Fitting an antibody Fv to a molybdopterin synthase sulfur carrier subunit

An arginine on a helix, surrounded by glutamates and hydrophobic side chains, marked this site on the molybdopterin synthase sulfur carrier subunit from a Chloroflexota bacterium. All structures and binding effects described here were computed, and none was measured.

Target sequence: MRIKVRGFLTVREVLGGPKELTLEMNEATIAGLLRELSIQFGESFEKMFFDPESGVVNGQVAILVNGRHHSHLPDGLNTVLKDGDDVALFPPIAGG

Starting Fv: VH: QVQLQQSGPELVRPGASVKMSCKASGYTSTSLLIHWVKQRPGQALEWIGMIWSLLLDTTLNQKFRGKATLNVDKSSNTAYMQLSSLTSEDSAVYYCARDGGPIDYWGQGTTLTVSS VL: DIQMTQSPASLSASVGETVTITCRASENINKNLTWYQQKQGKSPQLLVYNADNLAEGVPSRFSGSGSGTQFSLKINSLQPEDFGGYFCQHRISGRLTFGGGTKLEVK

Computed backbone of the complex, before any changes:
């Protein structure tokens, strides 16, 4: 299946510049998608989206699936993605 | 350079369980992503599964569900695999391998012998 | 599930010969195919990734080619250290699929 990924603001630069990417995946959750993006884009993606000590998603980023924040999905990061899903990624809010 | 050091050979009886380890050293990013692979003598490699230290995200080959359990300890940079209900079919060399896009680094392998 | 069919299963050749090993995917995998060398009793070592990119430190006598469903590993002017096992591998969504392997033996 094909998943559309869009990085906004500074996330776009972390994803290499394109405003949109397409990932081909056989079975994917949001967690699996984040894993593949971490492999492809390395430490700069991981530092932005994860707390390095706890390994959980940084609470200040936003991950939206078809416009809905992952924390509002019944299965959260374990949400199964479907062919053609749109995943929008937003950087941490300046608040720290 | 990245190196993967696996635990030593195991000789076990049928029905037992075994836990083997894979310690990563060298240059590491903020996460560790490890695949486990089985190879019986004279046979092709068979993928068991993978584990990622962030989110403790795992994926198993359906063939190994109920057989293999994967864990990772990020503080020691060590991945673990436990195999349960051992039979002679589980006798093999087991590799761990790091996923950096291509699978670029492999451990030396752990030989498991299940003998009645 | 994508299946990888590798051929030949075994191959005999002499030092200095050129050999070609093939791998066929059951579906289009674009260039997402990796080649490994595995010498007897040793762990695999990366040779070629993304079908045709030679890994760092791998001698230039090795080359990969192909796209879609048909892939080849070519070894020009075989050296004594080149005898051993070779296998292809496909990776998608964290899952791995391996070819059946090719044993390259000295004639």
């Amino acid at each position: 299946m094909r998943i559309k990924v869009r990085g906004f603001l500074t996330v776009r630069e972390v994803l290499g510049g394109p405003k949109e990417l397409t990932l081909e995946m056989n079975e994917a959750t949001i967690a699996g998608l984040l894993r593949e993006l971490s492999i492809q884009f390395g430490e700069s993606f991981e530092k932005m989206f994860f707390d390095p000590e706890s390994g959980v998603v940084n609470g200040q980023v936003a991950i939206l699936v078809n416009g809905r924040h992952h924390s509002h999905l019944p299965d959260g990061l374990n949400t199964v993605l479907k062919d053609g899903d749109d995943v929008a990624l937003f950087p941490p809010i300046a608040g720290g | 350079q990245v190196q993967l050091q696996q635990s030593g050979p195991e000789l076990v009886r049928p029905g037992a369980s075994v836990k083997m380890s894979c310690k990563a050293s060298g240059y590491t990013s903020t996460s560790l992503l490890i695949h486990w692979v089985k190879q019986r003598p004279g046979q092709a490699l068979e993928w068991i599964g993978m584990i990622w230290s962030l989110l403790l995200d795992t994926t198993l080959n359906q063939k190994f569900r109920g057989k293999a359990t994967l864990n990772v300890d990020k503080s020691s940079n060590t991945a673990y695999m436990q195999l349960s209900s051992l039979t002679s079919e589980d006798s093999a060399v087991y590799y761990c391998a790091r996923d950096g896009g291509p699978i670029d680094y492999w451990g030396q392998g752990t030989t498991l012998t299940v003998s009645s | 599930d994508i299946q990888m069919t590798q051929s030949p299963a075994s191959l005999s050749a002499s030092v200095g010969e050129t050999v070609t090993i093939t791998c066929r995917a059951s579906e289009n995998i674009n260039k997402n195919l990796t080649w490994y060398q595995q010498k007897q009793g040793k762990s695999p070592q990366l040779l070629v990734y993304n079908a045709d990119n030679l890994a760092e430190g791998v001698p230039s006598r090795f080359s990969g080619s192909g796209s879609g469903t048909q892939f080849s590993l070519k070894i020009n002017s075989l050296q004594p250290e080149d005898f051993g096992g070779y296998f292809c591998q496909h990776r998608i969504s964290g899952r791995l699929t391996f070819g059946g392997g090719t044993k390259l033996e000295v004639k």

Numbering runs sequentially along each chain. At the start, heavy-chain Leu33, Met50 and Trp52 packed around that arginine, target Arg35, while heavy-chain Asp57 formed a salt bridge with it. Heavy-chain Trp52, Leu54 and Leu55 covered target Phe50, and CDR-L3 lay along target Glu24 to Glu27. Each trial was compared with the parent sequence, meaning the best design up to then.

1. Heavy-chain Leu33Gln and Leu54Ile were combined with light-chain Ser93Ala. Leu33 had packed against target Arg35 and Ile39, Leu54 against target Glu46, Phe50 and Gly55, and Ser93 had hydrogen-bonded to target Asn26 and Arg35. Predicted affinity decreased sharply, and no reliable complex emerged. Added polarity, altered branching or the missing hydroxyl could each have contributed.

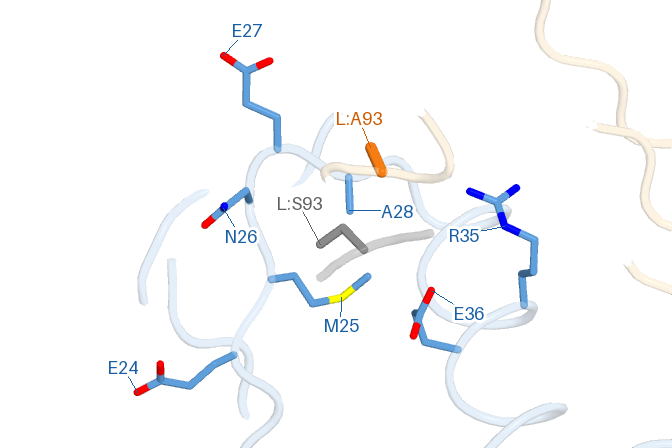
Light-chain Ser93Ala near target Asn26 and Arg35, with the old side chain gray, the new one orange and target residues blue. These views use one predicted model apiece and draw its polar contacts as dashes; the text counts only contacts that most of the models share.

2. Heavy-chain Thr59Lys changed a residue that grazed target Arg35, and light-chain Ile92Leu changed one resting on target Glu24, Met25 and Asn26. Predicted affinity stayed about level, so the parent sequence remained. Lys59 put a like charge near Arg35 and Leu92 packed only on Asn26, both apparently tolerable.

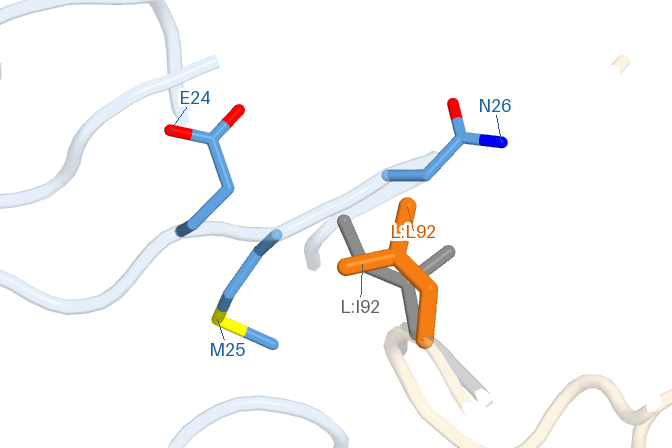
Light-chain Ile92Leu beside target Glu24, Met25 and Asn26.

3. Heavy-chain Thr30Arg and Ser31Arg replaced hydrogen-bond partners of target Glu46, with Thr30 also touching target Glu43. Light-chain Ser93Leu replaced the serine bonded to target Asn26 and Arg35. The set was predicted to impair binding severely, leaving the pose uncertain. Arginine can pair with glutamate, but these larger side chains may not have fitted where small hydroxyl residues had.

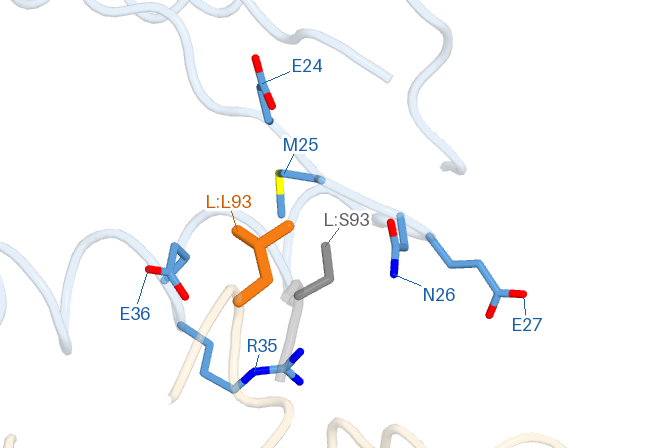
Light-chain Ser93Leu near target Asn26, Arg35 and Glu36.

4. Aromatic rings came in through heavy-chain Thr59Phe and Asp99Tyr and light-chain Arg91Phe. Thr59 and Asp99 had only brushed target Arg35 and Ile39, respectively, whereas Arg91 formed a salt bridge with target Glu36. A large decrease in predicted affinity followed, with no dependable pose. Losing the salt bridge was a plausible cause, as was crowding.

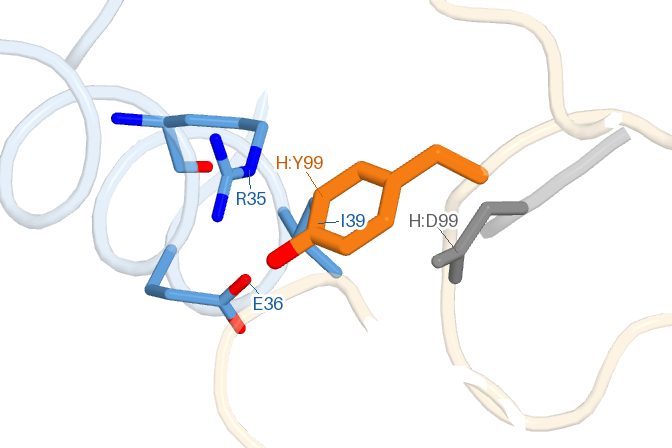
Heavy-chain Asp99Tyr, overlaid on the earlier pose, near target Arg35, Glu36 and Ile39.

5. Heavy-chain Ser29Leu and Thr30Ala accompanied light-chain Ile92Met. Ser29 had lightly touched target Glu46, Thr30 had contacted target Glu43 and Glu46, and Ile92 had lain on target Glu24 to Asn26. These edits were predicted to impair binding greatly, and the Fv could not be placed reliably. Stripping hydroxyls from CDR-H1 beside an acidic surface may have mattered.

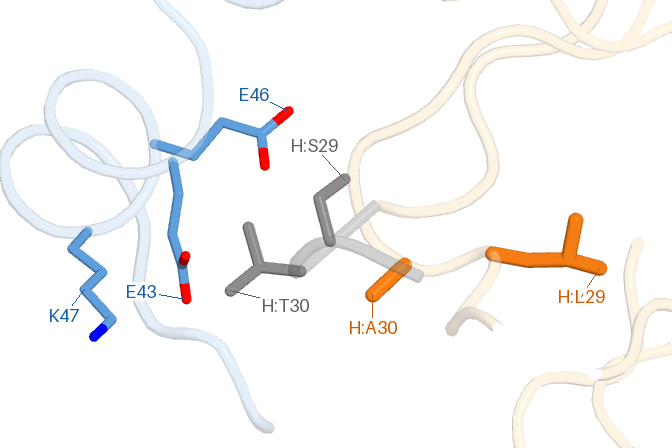
Heavy-chain Thr30Ala and Ser29Leu, overlaid on the earlier pose, near target Glu43, Glu46 and Lys47.

6. Light-chain Ile92Pro alone altered the residue lying across target Glu24, Met25 and Asn26. It was predicted to improve binding and entered the parent sequence. Pro92 packed only on Asn26, while neighboring light-chain Ser93 exchanged its earlier hydrogen bonds for a side-chain bond to target Arg35. Since packing shrank, the benefit may have come from proline restricting the shape of CDR-L3.

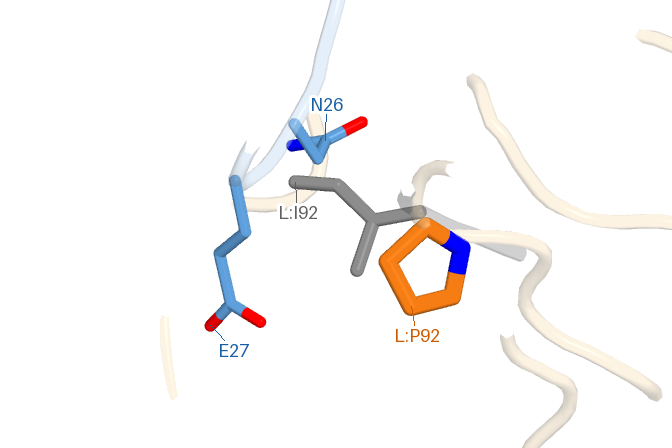
Light-chain Ile92Pro beside target Asn26 and Glu27, with the old binder overlaid on the new pose.

7. Heavy-chain Thr58Ile and Gly100Arg were paired with the light-chain reversion Pro92Ile. Thr58 had no steady target contact, Gly100 skimmed target Ile39, and Pro92 rested on target Asn26. Predicted affinity decreased, and Pro92 was kept. Ile58 and Arg100 added no contacts, light-chain Ser93 regained its original hydrogen bonds, and heavy-chain Thr30 lost some of its hold on target Glu43 and Glu46. Undoing the proline probably accounted for part of the decrease.

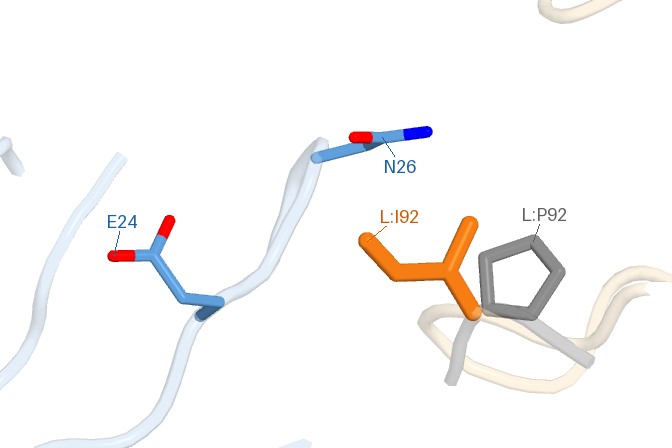
Light-chain Pro92Ile beside target Glu24 and Asn26, with the old binder overlaid on the new pose.

8. Heavy-chain Thr30Lys replaced the threonine that packed on target Glu43 and hydrogen-bonded to target Glu46. Predicted affinity hardly moved, and the edit was set aside. Lys30 only grazed target Ser38, Ile39, Gly42 and Glu46, forming no salt bridge. A new hydrogen bond from heavy-chain Ser29 to target Glu43 may have offset the lost contacts.

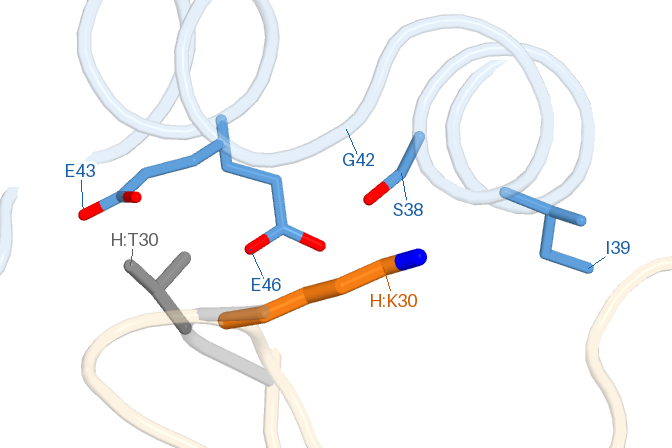
Heavy-chain Thr30Lys among target Ser38, Ile39, Glu43 and Glu46.

9. Heavy-chain Leu55Tyr came with light-chain Gly94Asp. Leu55 had nestled among target Ala31, Phe50, Val56 and Leu77, with a backbone hydrogen bond to target Gly55, while Gly94 just reached target Arg35. The pair was predicted to impair binding substantially. Tyr55 kept the backbone bond but lost Phe50 and Val56, heavy-chain Leu54 came off target Gly55, and Asp94 made no salt bridge. Tyrosine perhaps fitted this hydrophobic patch poorly, although aspartate near target Glu27 and Glu36 could also have cost something.

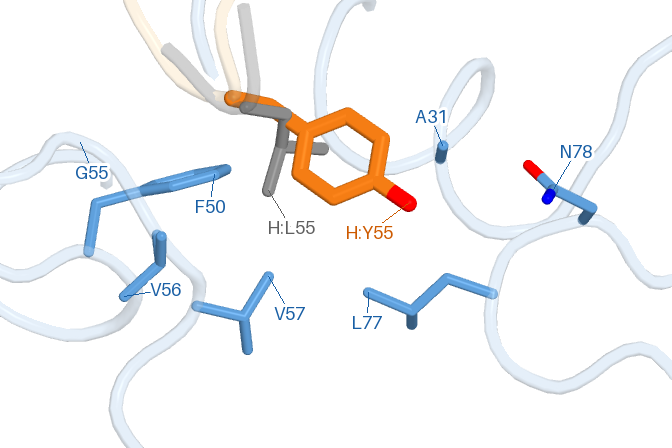
Heavy-chain Leu55Tyr among target Ala31, Phe50, Val56 and Leu77.

10. Heavy-chain Ser29Ile changed a residue in faint contact with target Glu46. Predicted affinity decreased steeply, and no trustworthy pose remained. So slight a contact did not explain the result. With leucine here also part of the poor prediction in trial 5, CDR-H1 may not have accommodated a bulky hydrophobic side chain at this position.

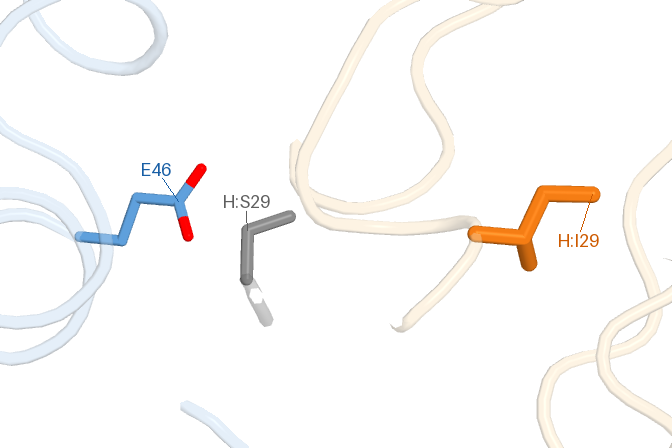
Heavy-chain Ser29Ile, overlaid on the earlier pose, near target Glu46.

11. Light-chain Asn30Lys, Ser93Pro and Gly94Pro were made together. Asn30 had hydrogen-bonded to target Glu24 and Ser93 to target Arg35, which Gly94 brushed. The combination was predicted to improve binding and became the parent sequence. Lys30 formed a salt bridge with Glu24, despite the nearby positive charge of target Arg2. Pro93 packed on target Met25 and Glu36, with backbone hydrogen bonds to target Asn26 and Glu27, and Pro94 rested on Glu27. Charge pairing and a stiffer loop plausibly outweighed heavy-chain Leu55 losing its contacts with target Gly55 and Val56.

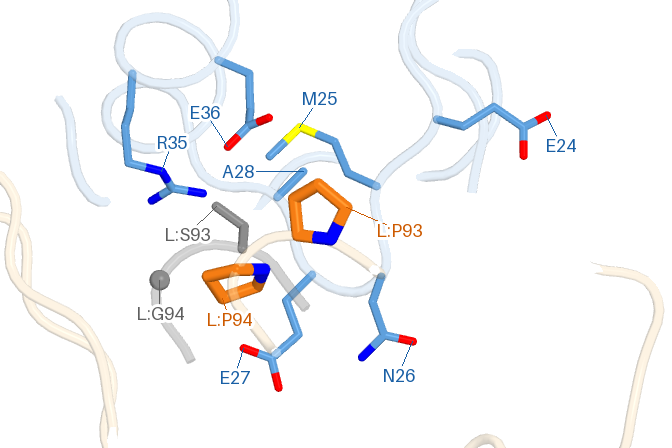
Light-chain Ser93Pro and Gly94Pro beside target Met25, Asn26, Glu27 and Glu36.

12. Heavy-chain Thr30Lys returned, alongside light-chain Pro92Phe. By then Thr30 only skimmed target Glu43 and Glu46, and Pro92 still sat on target Asn26. Predicted affinity increased, and both edits were carried forward. Phe92 spread across target Glu24, Met25 and Asn26, whereas Lys30 merely brushed Glu46. Given the neutral result of Thr30Lys in trial 8, the ring was the likelier contributor, perhaps because the neighboring prolines now held the loop in shape.

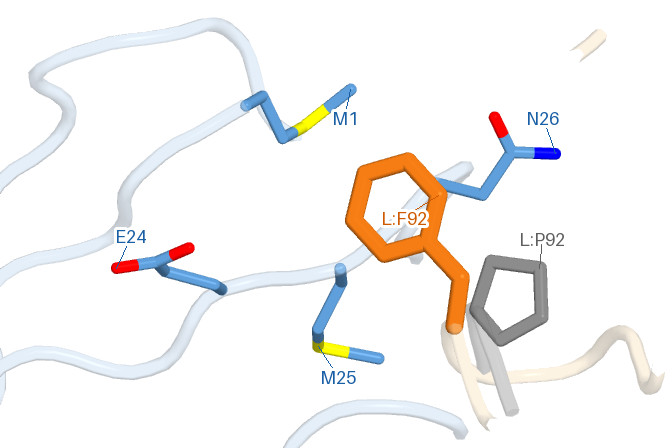
Light-chain Pro92Phe beside target Met1, Glu24, Met25 and Asn26.

13. Light-chain Lys30Asn, Pro93Ser and Pro94Gly reversed trial 11. They replaced the lysine paired with target Glu24 and the prolines lying against target Met25, Asn26, Glu27 and Glu36. The reversal was predicted to impair binding heavily and was dropped. Asn30 scarcely reached Glu24, although Ser93 hydrogen-bonded to target Asn26 and Arg35, and Gly94 to Glu36. Those bonds apparently could not substitute for the salt bridge and prolines, whose separate contributions stayed unresolved.

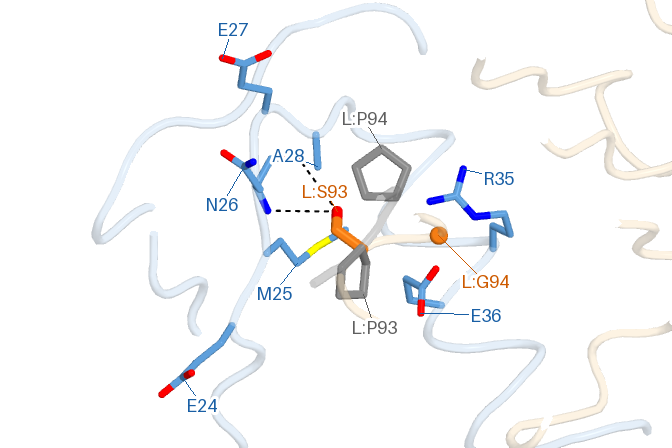
Light-chain Pro93Ser and Pro94Gly beside target Met25, Asn26, Glu27, Arg35 and Glu36.

14. Light-chain Arg91Ile replaced the salt-bridge partner of target Glu36, and light-chain Pro94Arg replaced the ring resting on target Glu27. Predicted affinity decreased drastically, without a credible pose. As in trial 4, losing Arg91 was a suspect, but loosening the loop at position 94 could also have been responsible.

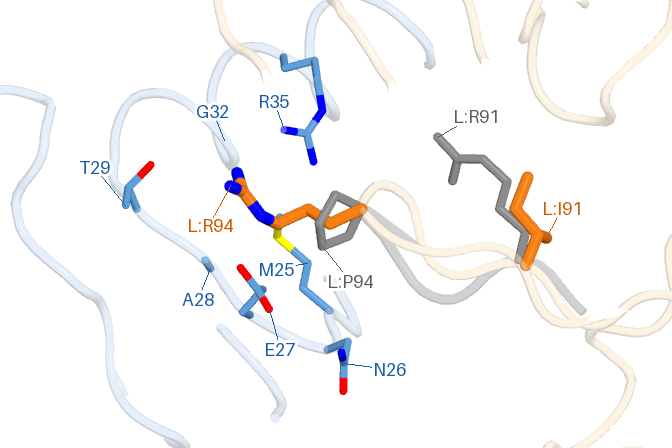
Light-chain Pro94Arg and Arg91Ile, overlaid on the earlier pose, near target Asn26, Glu27 and Arg35.

15. Heavy-chain Leu33Val shortened the side chain on target Arg35 and Ile39, while light-chain Phe92Trp enlarged the ring on target Glu24 to Asn26. Predicted affinity was essentially unchanged, and the parent sequence stood. Val33 kept the same partners, and Trp92 traded packing on Glu24 for a hydrogen bond to the backbone of target Met25. Heavy-chain Asp99 packed on Ile39 but came near the like charge of target Glu36, and heavy-chain Leu55 shifted from target Leu77 to Val57. Gains and losses seemed to balance.

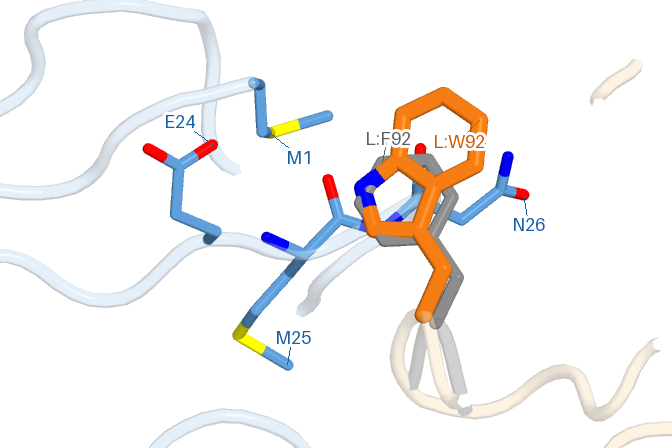
Light-chain Phe92Trp beside target Met1, Glu24, Met25 and Asn26.

The best design came from trial 12, with predicted affinity far above the start and a confidently modelled interface. It carried heavy-chain Thr30Lys and light-chain Asn30Lys, Ile92Phe, Ser93Pro and Gly94Pro.

Final Fv: VH: QVQLQQSGPELVRPGASVKMSCKASGYTSKSLLIHWVKQRPGQALEWIGMIWSLLLDTTLNQKFRGKATLNVDKSSNTAYMQLSSLTSEDSAVYYCARDGGPIDYWGQGTTLTVSS VL: DIQMTQSPASLSASVGETVTITCRASENIKKNLTWYQQKQGKSPQLLVYNADNLAEGVPSRFSGSGSGTQFSLKINSLQPEDFGGYFCQHRFPPRLTFGGGTKLEVK

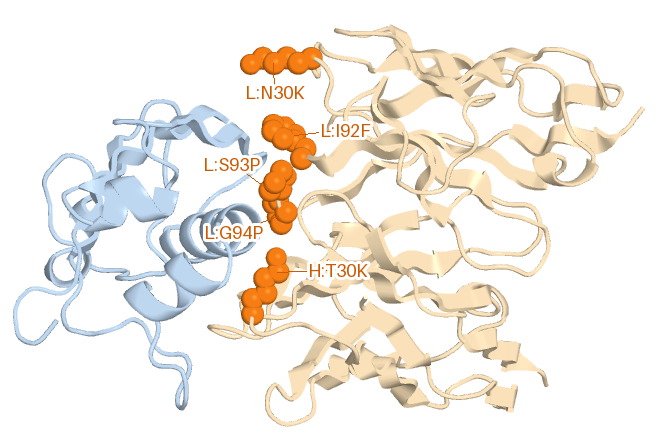
The whole final complex, with the target pale blue, the binder pale orange and side chains differing from the start as orange spheres.

For this target, the predictions favored keeping the heavy-chain core: Leu33 (or valine), Met50 and Trp52 around target Arg35, Asp57 balancing its charge, and Trp52, Leu54 and Leu55 covering target Phe50. Heavy-chain Ser31 supplied hydrogen bonds to target Glu46, while position 30 accepted threonine or lysine. On the light chain, they favored positive charges at 30 and 91 facing target Glu24 and Glu36, and an aromatic residue at 92 followed by prolines at 93 and 94 along target Glu24 to Glu27. The clearest thing to avoid was a bulky hydrophobic residue such as isoleucine at heavy-chain 29. Replacing light-chain Arg91 or putting tyrosine at heavy-chain 55 also looked unfavorable, though neither was tested alone.